Researcher: The target is the DUF2383 domain-containing protein from Hyphomicrobium.

Target sequence: MSVDTSGDYLSRVERAYQGEVYGEALYRGIAEALDDPERAEKWRVLAELEVVIKARMRDLVAKLGGDTAESEVFRQKGVNNVQKYVSLHWTDFMALYSKELVPVIARYGELEQLCAPEDAKTLRFLTEHEVVTKAFCDLELAGQPDISIAPTVALIAAMRAA

Starting minibinder: FFDDDDDDDDDDDARLLRRAYRLLKKAYERLKEKYEEVKRSDPDSELAKELEEGLEIFKQALPDIEDAIGSPDTAEDEYKFARGMTKVLLLLSQ

Here is the predicted structure of the unmutated complex.
Amino acid sequence: MSVDTSGDYLSRVERAYQGEVYGEALYRGIAEALDDPERAEKWRVLAELEVVIKARMRDLVAKLGGDTAESEVFRQKGVNNVQKYVSLHWTDFMALYSKELVPVIARYGELEQLCAPEDAKTLRFLTEHEVVTKAFCDLELAGQPDISIAPTVALIAAMRAA
Amino acid sequence: FFDDDDDDDDDDDARLLRRAYRLLKKAYERLKEKYEEVKRSDPDSELAKELEEGLEIFKQALPDIEDAIGSPDTAEDEYKFARGMTKVLLLLSQ
């Protein structure tokens, strides 16, 4: 039976929570910087996904007795990284981001294995939100821009209902 | 003053589900087109088998998502299928 050694688990949950603070800032900044209105709208949808999962992670951090303050350092890092991506041609941006999400998805999958059963639903959503973001990138690369955001919209709807 | 704004969250959820349904229905038609193409060229391929199975996932999930538009509190059942549907959509990248 996999048992979390509480200090490591809480710190990883807190780090994941701050990752959403970073991600919201980054994705909104990307949406604001992009010239293509359809691509900008897609990044606004991805930013909304970050907002929804951030709220779930905030509740989990609070339940675990952690610090729910949003880090200005992480938010500013998100803002500062916008140009790394929007300066790329779109397909290079999609390929880079898809690749960068692979280890993130793996890390969050490990966190799922450590969690208490009552935390599992939230941590499953945490993993899944990165999976749908990667799928967005991959569908864009596959020449499917009119459906690329579909998994993201579906996940937002599911998380709001749950 | 009329007071029907109290249900904005439910209306937003229904709009979101309706958008998801429209996008996933379009994606399903795209998967069907891909499947027919792959079946013609390589009917015994692993991709053809994966597409056939994936299309069945969509056929069963889409009505459930459509029903949830009228009752958004059932959207968790659609999440149960969403992971499988995302994996299936990525077959379009092959």
């Amino acid at each position: 039976m996999s048992v979390d050694t509480s200090g490591d688990y809480l710190s990883r949950v807190e780090r994941a929570y701050q990752g959403e603070v970073y991600g919201e800032a980054l994705y909104r900044g990307i949406a604001e910087a992009l010239d293509d209105p359809e691509r900008a709208e897609k990044w606004r949808v991805l930013a909304e996904l970050e907002v929804v999962i951030k709220a779930r992670m905030r509740d989990l951090v609070a339940k675990l007795g952690g610090d729910t303050a949003e880090s200005e350092v992480f938010r500013q890092k998100g803002v500062n990284n916008v140009q790394k991506y929007v300066s790329l041609h779109w397909t290079d941006f999609m390929a880079l981001y898809s690749k960068e999400l692979v280890p993130v998805i793996a890390r969050y999958g490990e966190l799922e294995q450590l969690c208490a059963p009552e935390d599992a639903k939230t941590l499953r959503f945490l993993t899944e939100h990165e999976v749908v973001t990667k799928a967005f990138c991959d569908l864009e690369l596959a020449g499917q821009p009119d459906i690329s955001i579909a998994p993201t919209v579906a996940l937002i709807a599911a998380m709001r209902a749950a | 003053f009329f007071d029907d704004d109290d249900d904005d969250d439910d209306d937003d959820d229904a709009r979101l589900l309706r958008r998801a349904y429209r996008l996933l229905k379009k994606a399903y038609e795209r998967l069907k087109e891909k499947y027919e193409e792959v079946k013609r060229s390589d009917p015994d391929s692993e991709l053809a088998k994966e597409l056939e199975e994936g299309l069945e996932i969509f056929k069963q999930a889409l009505p459930d998502i459509e029903d949830a538009i009228g009752s958004p509190d059932t959207a968790e059942d659609e999440y149960k299928f969403a992971r499988g549907m995302t994996k299936v959509l990525l077959l379009l990248s092959q």

Modeller: All structures and binding effects here are computed predictions, not measurements.

Researcher: What do L17P and L89D do to the starting binder?

Modeller: Predicted affinity falls sharply. The binder's L17 rests on target A157 and its L89 on target P151, but the variant has no reliable placement. Proline may disrupt helix 1, and aspartate brings charge to a nonpolar contact in helix 3. Either could be responsible.

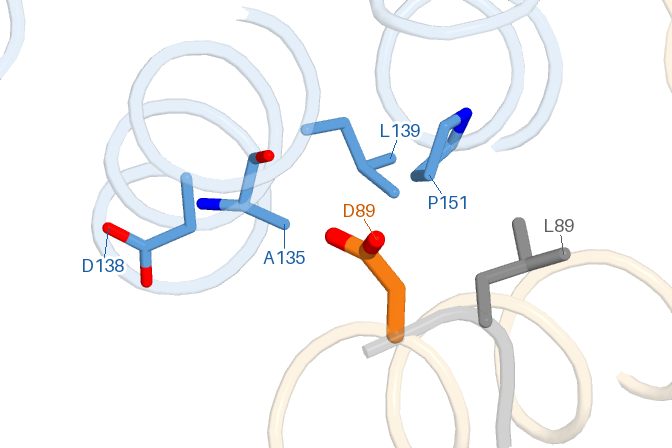
Binder L89D overlaid on the earlier pose, with the old side chain gray, the new one orange, and target A135, D138, L139 and P151 blue. Dashes in these pictures mark polar contacts in a single prediction; the discussion ignores those that don't recur across predictions.

Researcher: What about D13E, R83K and L92F?

Modeller: The modelled interaction gets much weaker. Originally, binder D13 grazes target R160, R83 forms a salt bridge with target E128, and L92 lies against target Q144. The variant's pose is too uncertain to assign blame, but preserving charge and hydrophobic character evidently is not enough.

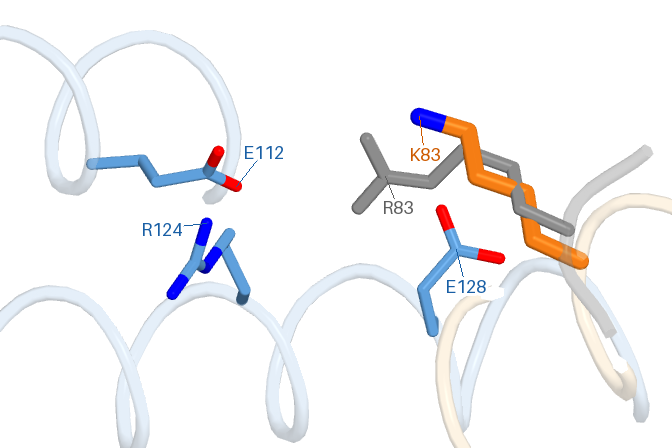
Binder R83K with target E112, R124 and E128.

Researcher: And R19W with L23D?

Modeller: That pair is computed to be very unfavorable, with no dependable bound arrangement. Tryptophan cannot reproduce the salt bridge from binder R19 to target E41, while aspartate seems poorly suited to target A150 and V153, where binder L23 sits. The starting sequence remains the working design.

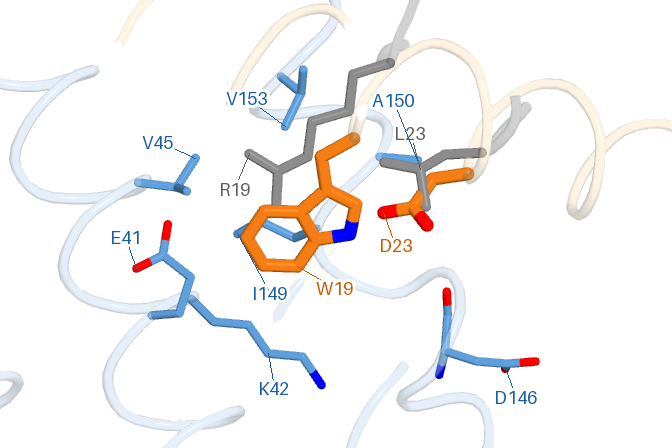
Binder R19W and L23D with target E41, K42, V45, D146, I149, A150 and V153.

Researcher: How do L17A and L90F fare?

Modeller: Computed binding goes down steeply. These binder leucines meet target A157 and A135, respectively. Alanine may leave a gap and phenylalanine may crowd its neighbors, but without a trustworthy pose both ideas are guesses.

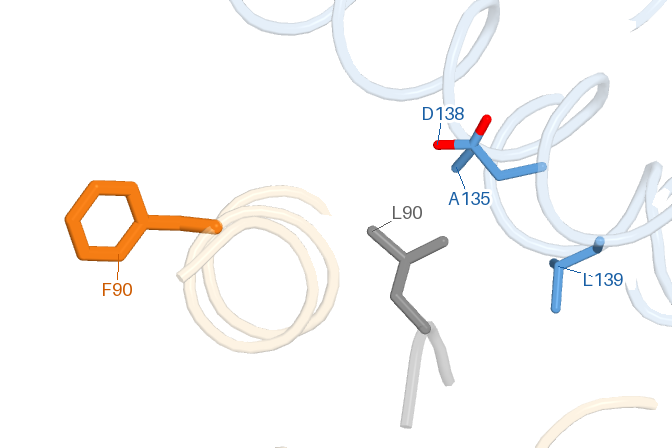
Binder L90F overlaid on the earlier pose, beside target A135, D138 and L139.

Researcher: What happens with F1L, A20L and Q94R?

Modeller: Predicted affinity rises, and this becomes the working design. In helix 1, binder L20 touches target V153 and A154 as alanine did, plausibly filling that nonpolar patch more fully. Binder L23 also reaches target I149, though L17 eases off target A157. Neither terminal position holds a lasting contact before or after, so A20L is the likeliest contributor, although it is not isolated.

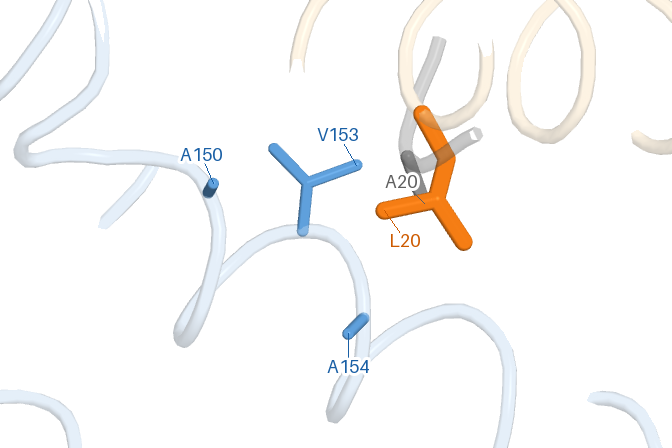
Binder A20L with target A150, V153 and A154.

Researcher: Suppose that design takes R19E and E78L.

Modeller: Computed binding is essentially unchanged, so neither is kept. Binder position 19 loses its salt bridge to target E41, while loop position 78 moves from target A158 and A161 to A157 and A158. Binder R83 gains a salt bridge to target E128. Gains may offset losses, and the E41 pairing looks dispensable in this combination.

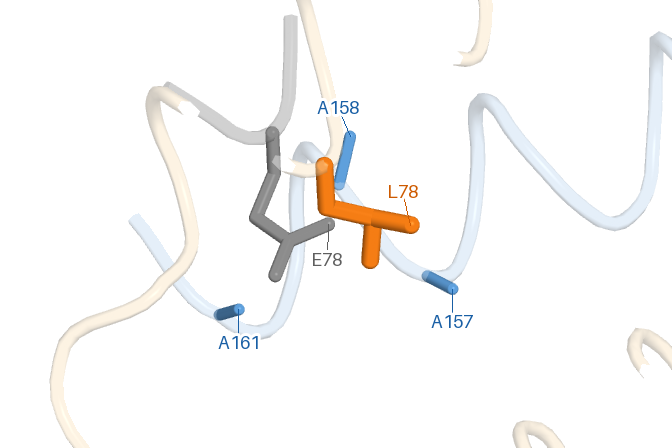
Binder E78L with target A157, A158 and A161.

Researcher: What comes of L16I and A82V?

Modeller: The modelled interaction gets stronger, and both join the working design. Their partners stay the same: target V153, I156 and A157 for position 16, and target A154 and L155 for position 82 in helix 3. Side chains that branch near the backbone may fit this surface more closely. Elsewhere, binder I69 reaches target A157, M85 meets target P151, and E78 forms a salt bridge with target K121. The two substitutions' shares cannot be separated.

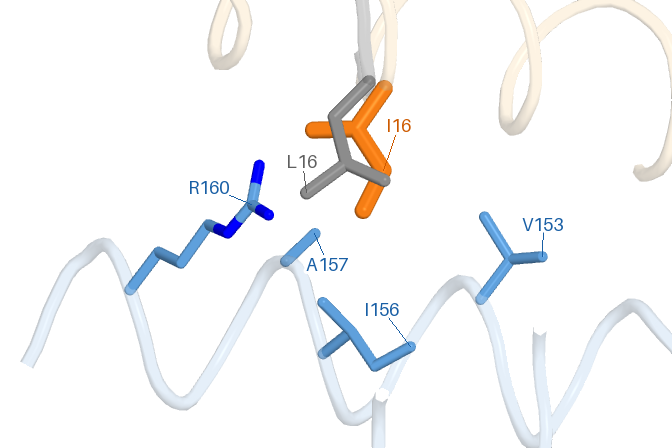
Binder L16I with target V153, I156, A157 and R160.

Researcher: How about L20F, I69A and L89I?

Modeller: Predicted affinity falls a long way. Binder F20 keeps target A154 but loses V153, and shortening I69 in helix 2 removes its contact with target A157 and A158. I89 retains leucine's partners, target L139 and P151. That points toward positions 20 and 69, though the binder's E78 bridge to target K121 also disappears.

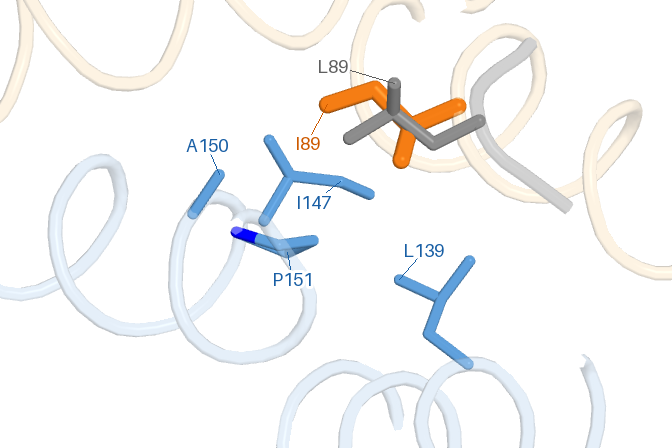
Binder L89I with target L139, I147, A150 and P151.

Researcher: And the variant with L1P, Y79R and S93L?

Modeller: It is computed to be strongly unfavorable. Binder Y79 lies against target R124 and F125, whereas arginine keeps only F125, perhaps repelled by the positive R124. L93 presses on target D138 and A142, which serine only brushes, and position 1 stays unengaged. The whole binder shifts, taking its K26 away from target D146 and I147.

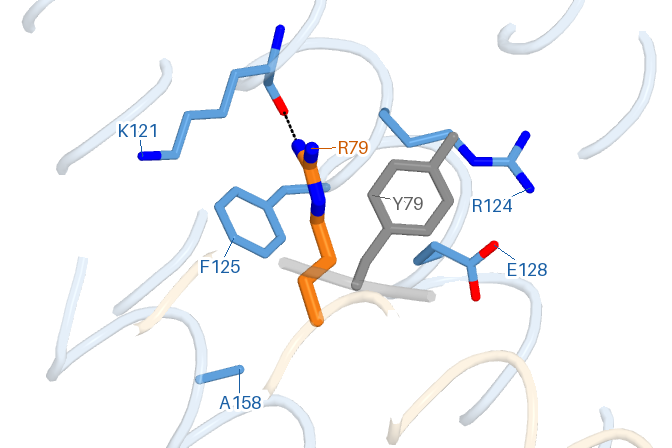
Binder Y79R with target K121, R124, F125, E128 and A158.

Researcher: What do L1F, R30K and S93V give?

Modeller: Predicted affinity holds about level, and the working design stays. Binder K30 preserves arginine's hydrogen bond to target Q144 and salt bridge to D146, adding packing against D146 and I147. V93 meets target D138, L139 and A142, but binder L89 lets go of L139. Position 1 still has no stable partner. The added contacts bring no evident net benefit.

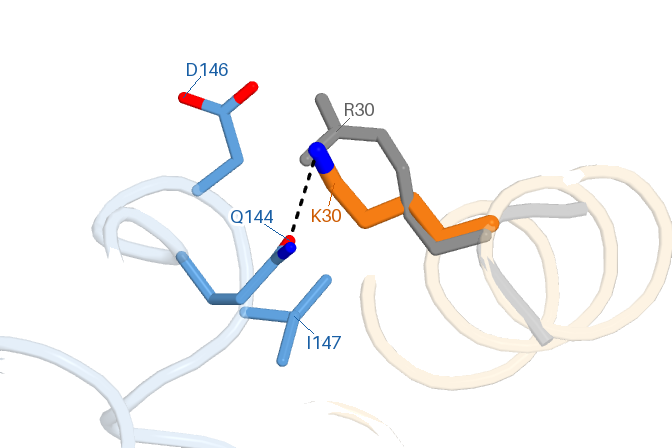
Binder R30K with target Q144, D146 and I147.

Researcher: What if L1I, A27I and L90I come together?

Modeller: The modelled interaction gets far weaker. Binder I27 still touches target I147, and position 1 remains free. However, I90 loses leucine's contact with target A135, and binder T86 leaves target P151. Extra bulk at 27 could hold the helices off the surface, or isoleucine's shape could fit poorly at 90.

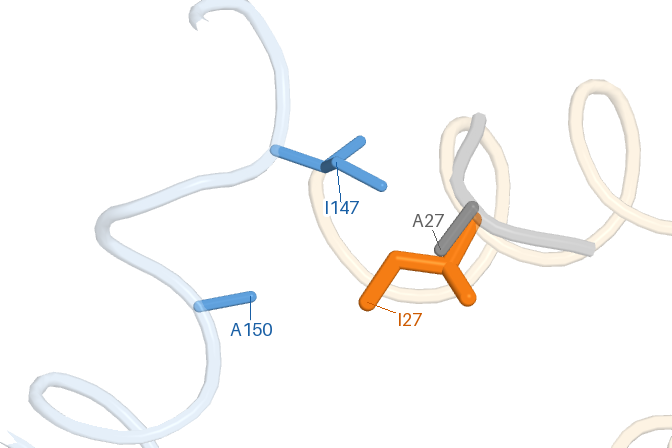
Binder A27I with target I147 and A150.

Researcher: How does R30K do alongside L17Y?

Modeller: Computed binding hardly moves, so neither is adopted. Binder Y17 settles against target A157, which leucine only skims, and K30 again keeps its polar partners while reaching target I147. Meanwhile, binder I69 loses target A157 and E78 loses its bridge to target K121, which may cancel any gain.

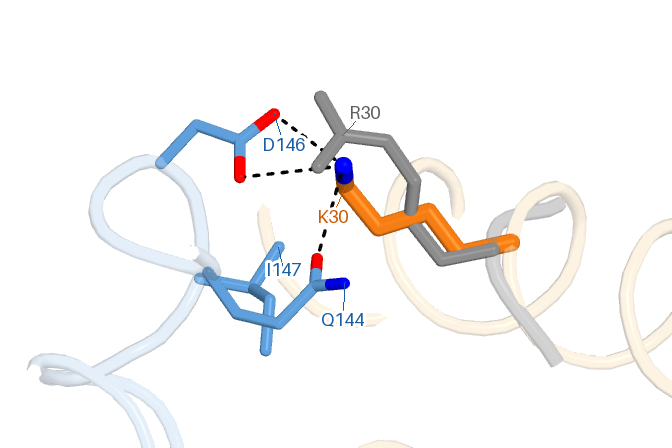
Binder R30K beside target Q144, D146 and I147.

Researcher: And D12I with D67R?

Modeller: The pair is computed to be roughly neutral and is left out. Binder I12 makes fuller contact with target R160 than aspartate does, and L90 picks up target L139. Position 67 in helix 2 has no persistent target contact with either charge, which may explain why the reversal is tolerated.

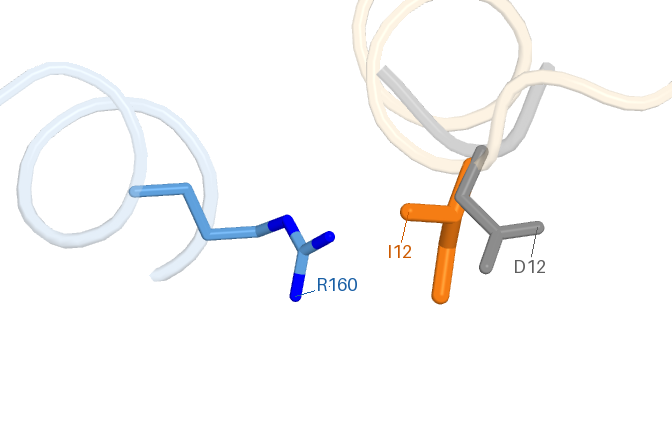
Binder D12I with target R160.

Researcher: Where do L20Y, L24I and L92M lead?

Modeller: The modelled interaction gets a great deal weaker, and the working design is unchanged. Binder Y20 keeps target A154 but loses V153, just as phenylalanine does, which suggests that an aromatic ring fits this patch less well than leucine. Binder I24 gives up leucine's light touch on target A150, while M92 still lies against target Q144. Elsewhere, binder I69 leaves target A157 and E78 loses its salt bridge to target K121. Position 20 is the leading suspect, though neither aromatic appears on its own.

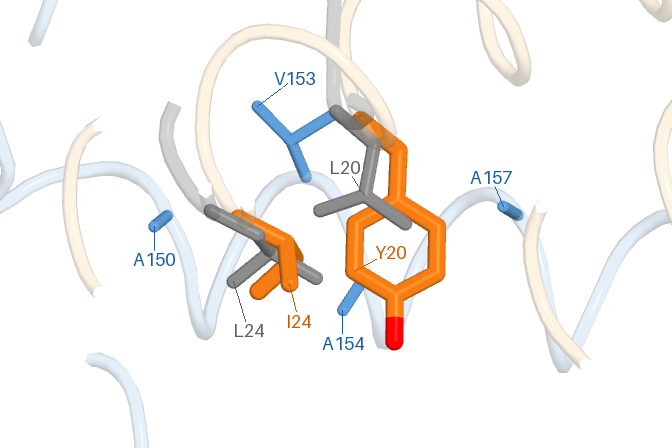
Binder L20Y and L24I with target A150, V153, A154 and A157.

Researcher: What is the result of R30K, Y79P and K80E?

Modeller: Computed binding goes up, making this the working design. Binder P79 keeps target R124 and F125 and adds K121. Nearby, binder D77 gains a backbone hydrogen bond and a salt bridge to that lysine. Proline is often comfortable at the start of a helix, as here, and may organize the preceding loop. E80 only grazes target R124, but its negative charge should suit this basic patch. K30 keeps the hydrogen bond to target Q144 while losing the D146 bridge. Since R30K also appears in neutral variants, the other substitutions seem likelier to explain the gain.

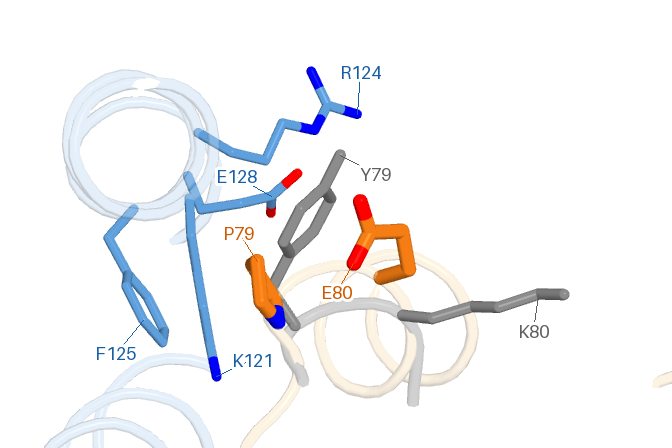
Binder Y79P and K80E with target K121, R124, F125 and E128.

Researcher: What follows from L1F and P79F?

Modeller: Predicted affinity falls, so the working design stands. Binder F79 touches target R124, F125 and E128 but not K121, and D77 loses its backbone hydrogen bond to that lysine. This fits the idea that proline positions the loop. However, F1 also gives up the contact that L1 now makes with target V45, and binder D13 loses a salt bridge to target R160, so position 79 may not be the whole cause.

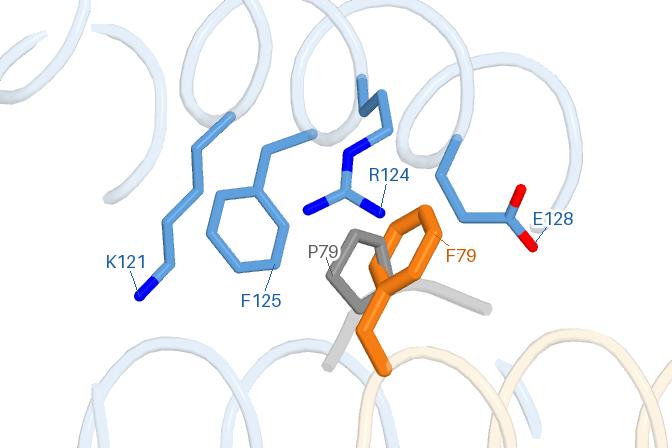
Binder P79F with target K121, R124, F125 and E128.

Researcher: Which design is best overall?

Modeller: The one carrying F1L, L16I, A20L, R30K, Y79P, K80E, A82V and Q94R. Its predicted affinity is far above the start's, and its interface is modelled with confidence.

Final sequence: LFDDDDDDDDDDDARILRRLYRLLKKAYEKLKEKYEEVKRSDPDSELAKELEEGLEIFKQALPDIEDAIGSPDTAEDEPEFVRGMTKVLLLLSR

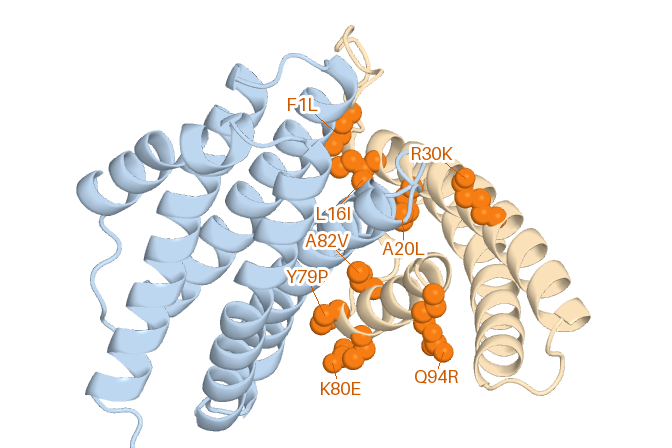
The final complex, with the target pale blue, the binder pale orange, and side chains that differ from the start as orange spheres.

Researcher: What does this target want from a binder?

Modeller: The predictions favor aliphatic side chains against the target's I149 to A157 stretch: binder I16, L20, L23, V82 and L89, supported by T86, with L90 on target A135 and L139. At one edge they favor a small A27 against target I147, and arginine or lysine at 30 to reach target Q144. At the other, they favor proline at 79 amid acidic binder residues near target K121 and R124, with R83 paired to target E128.

They disfavor variants with aromatics at binder position 20, aspartate at 23 or 89, proline at 17, arginine at 79, more bulk at 27, or phenylalanine or isoleucine at 90. Each of these comes with other substitutions, so every warning about a single position remains an inference.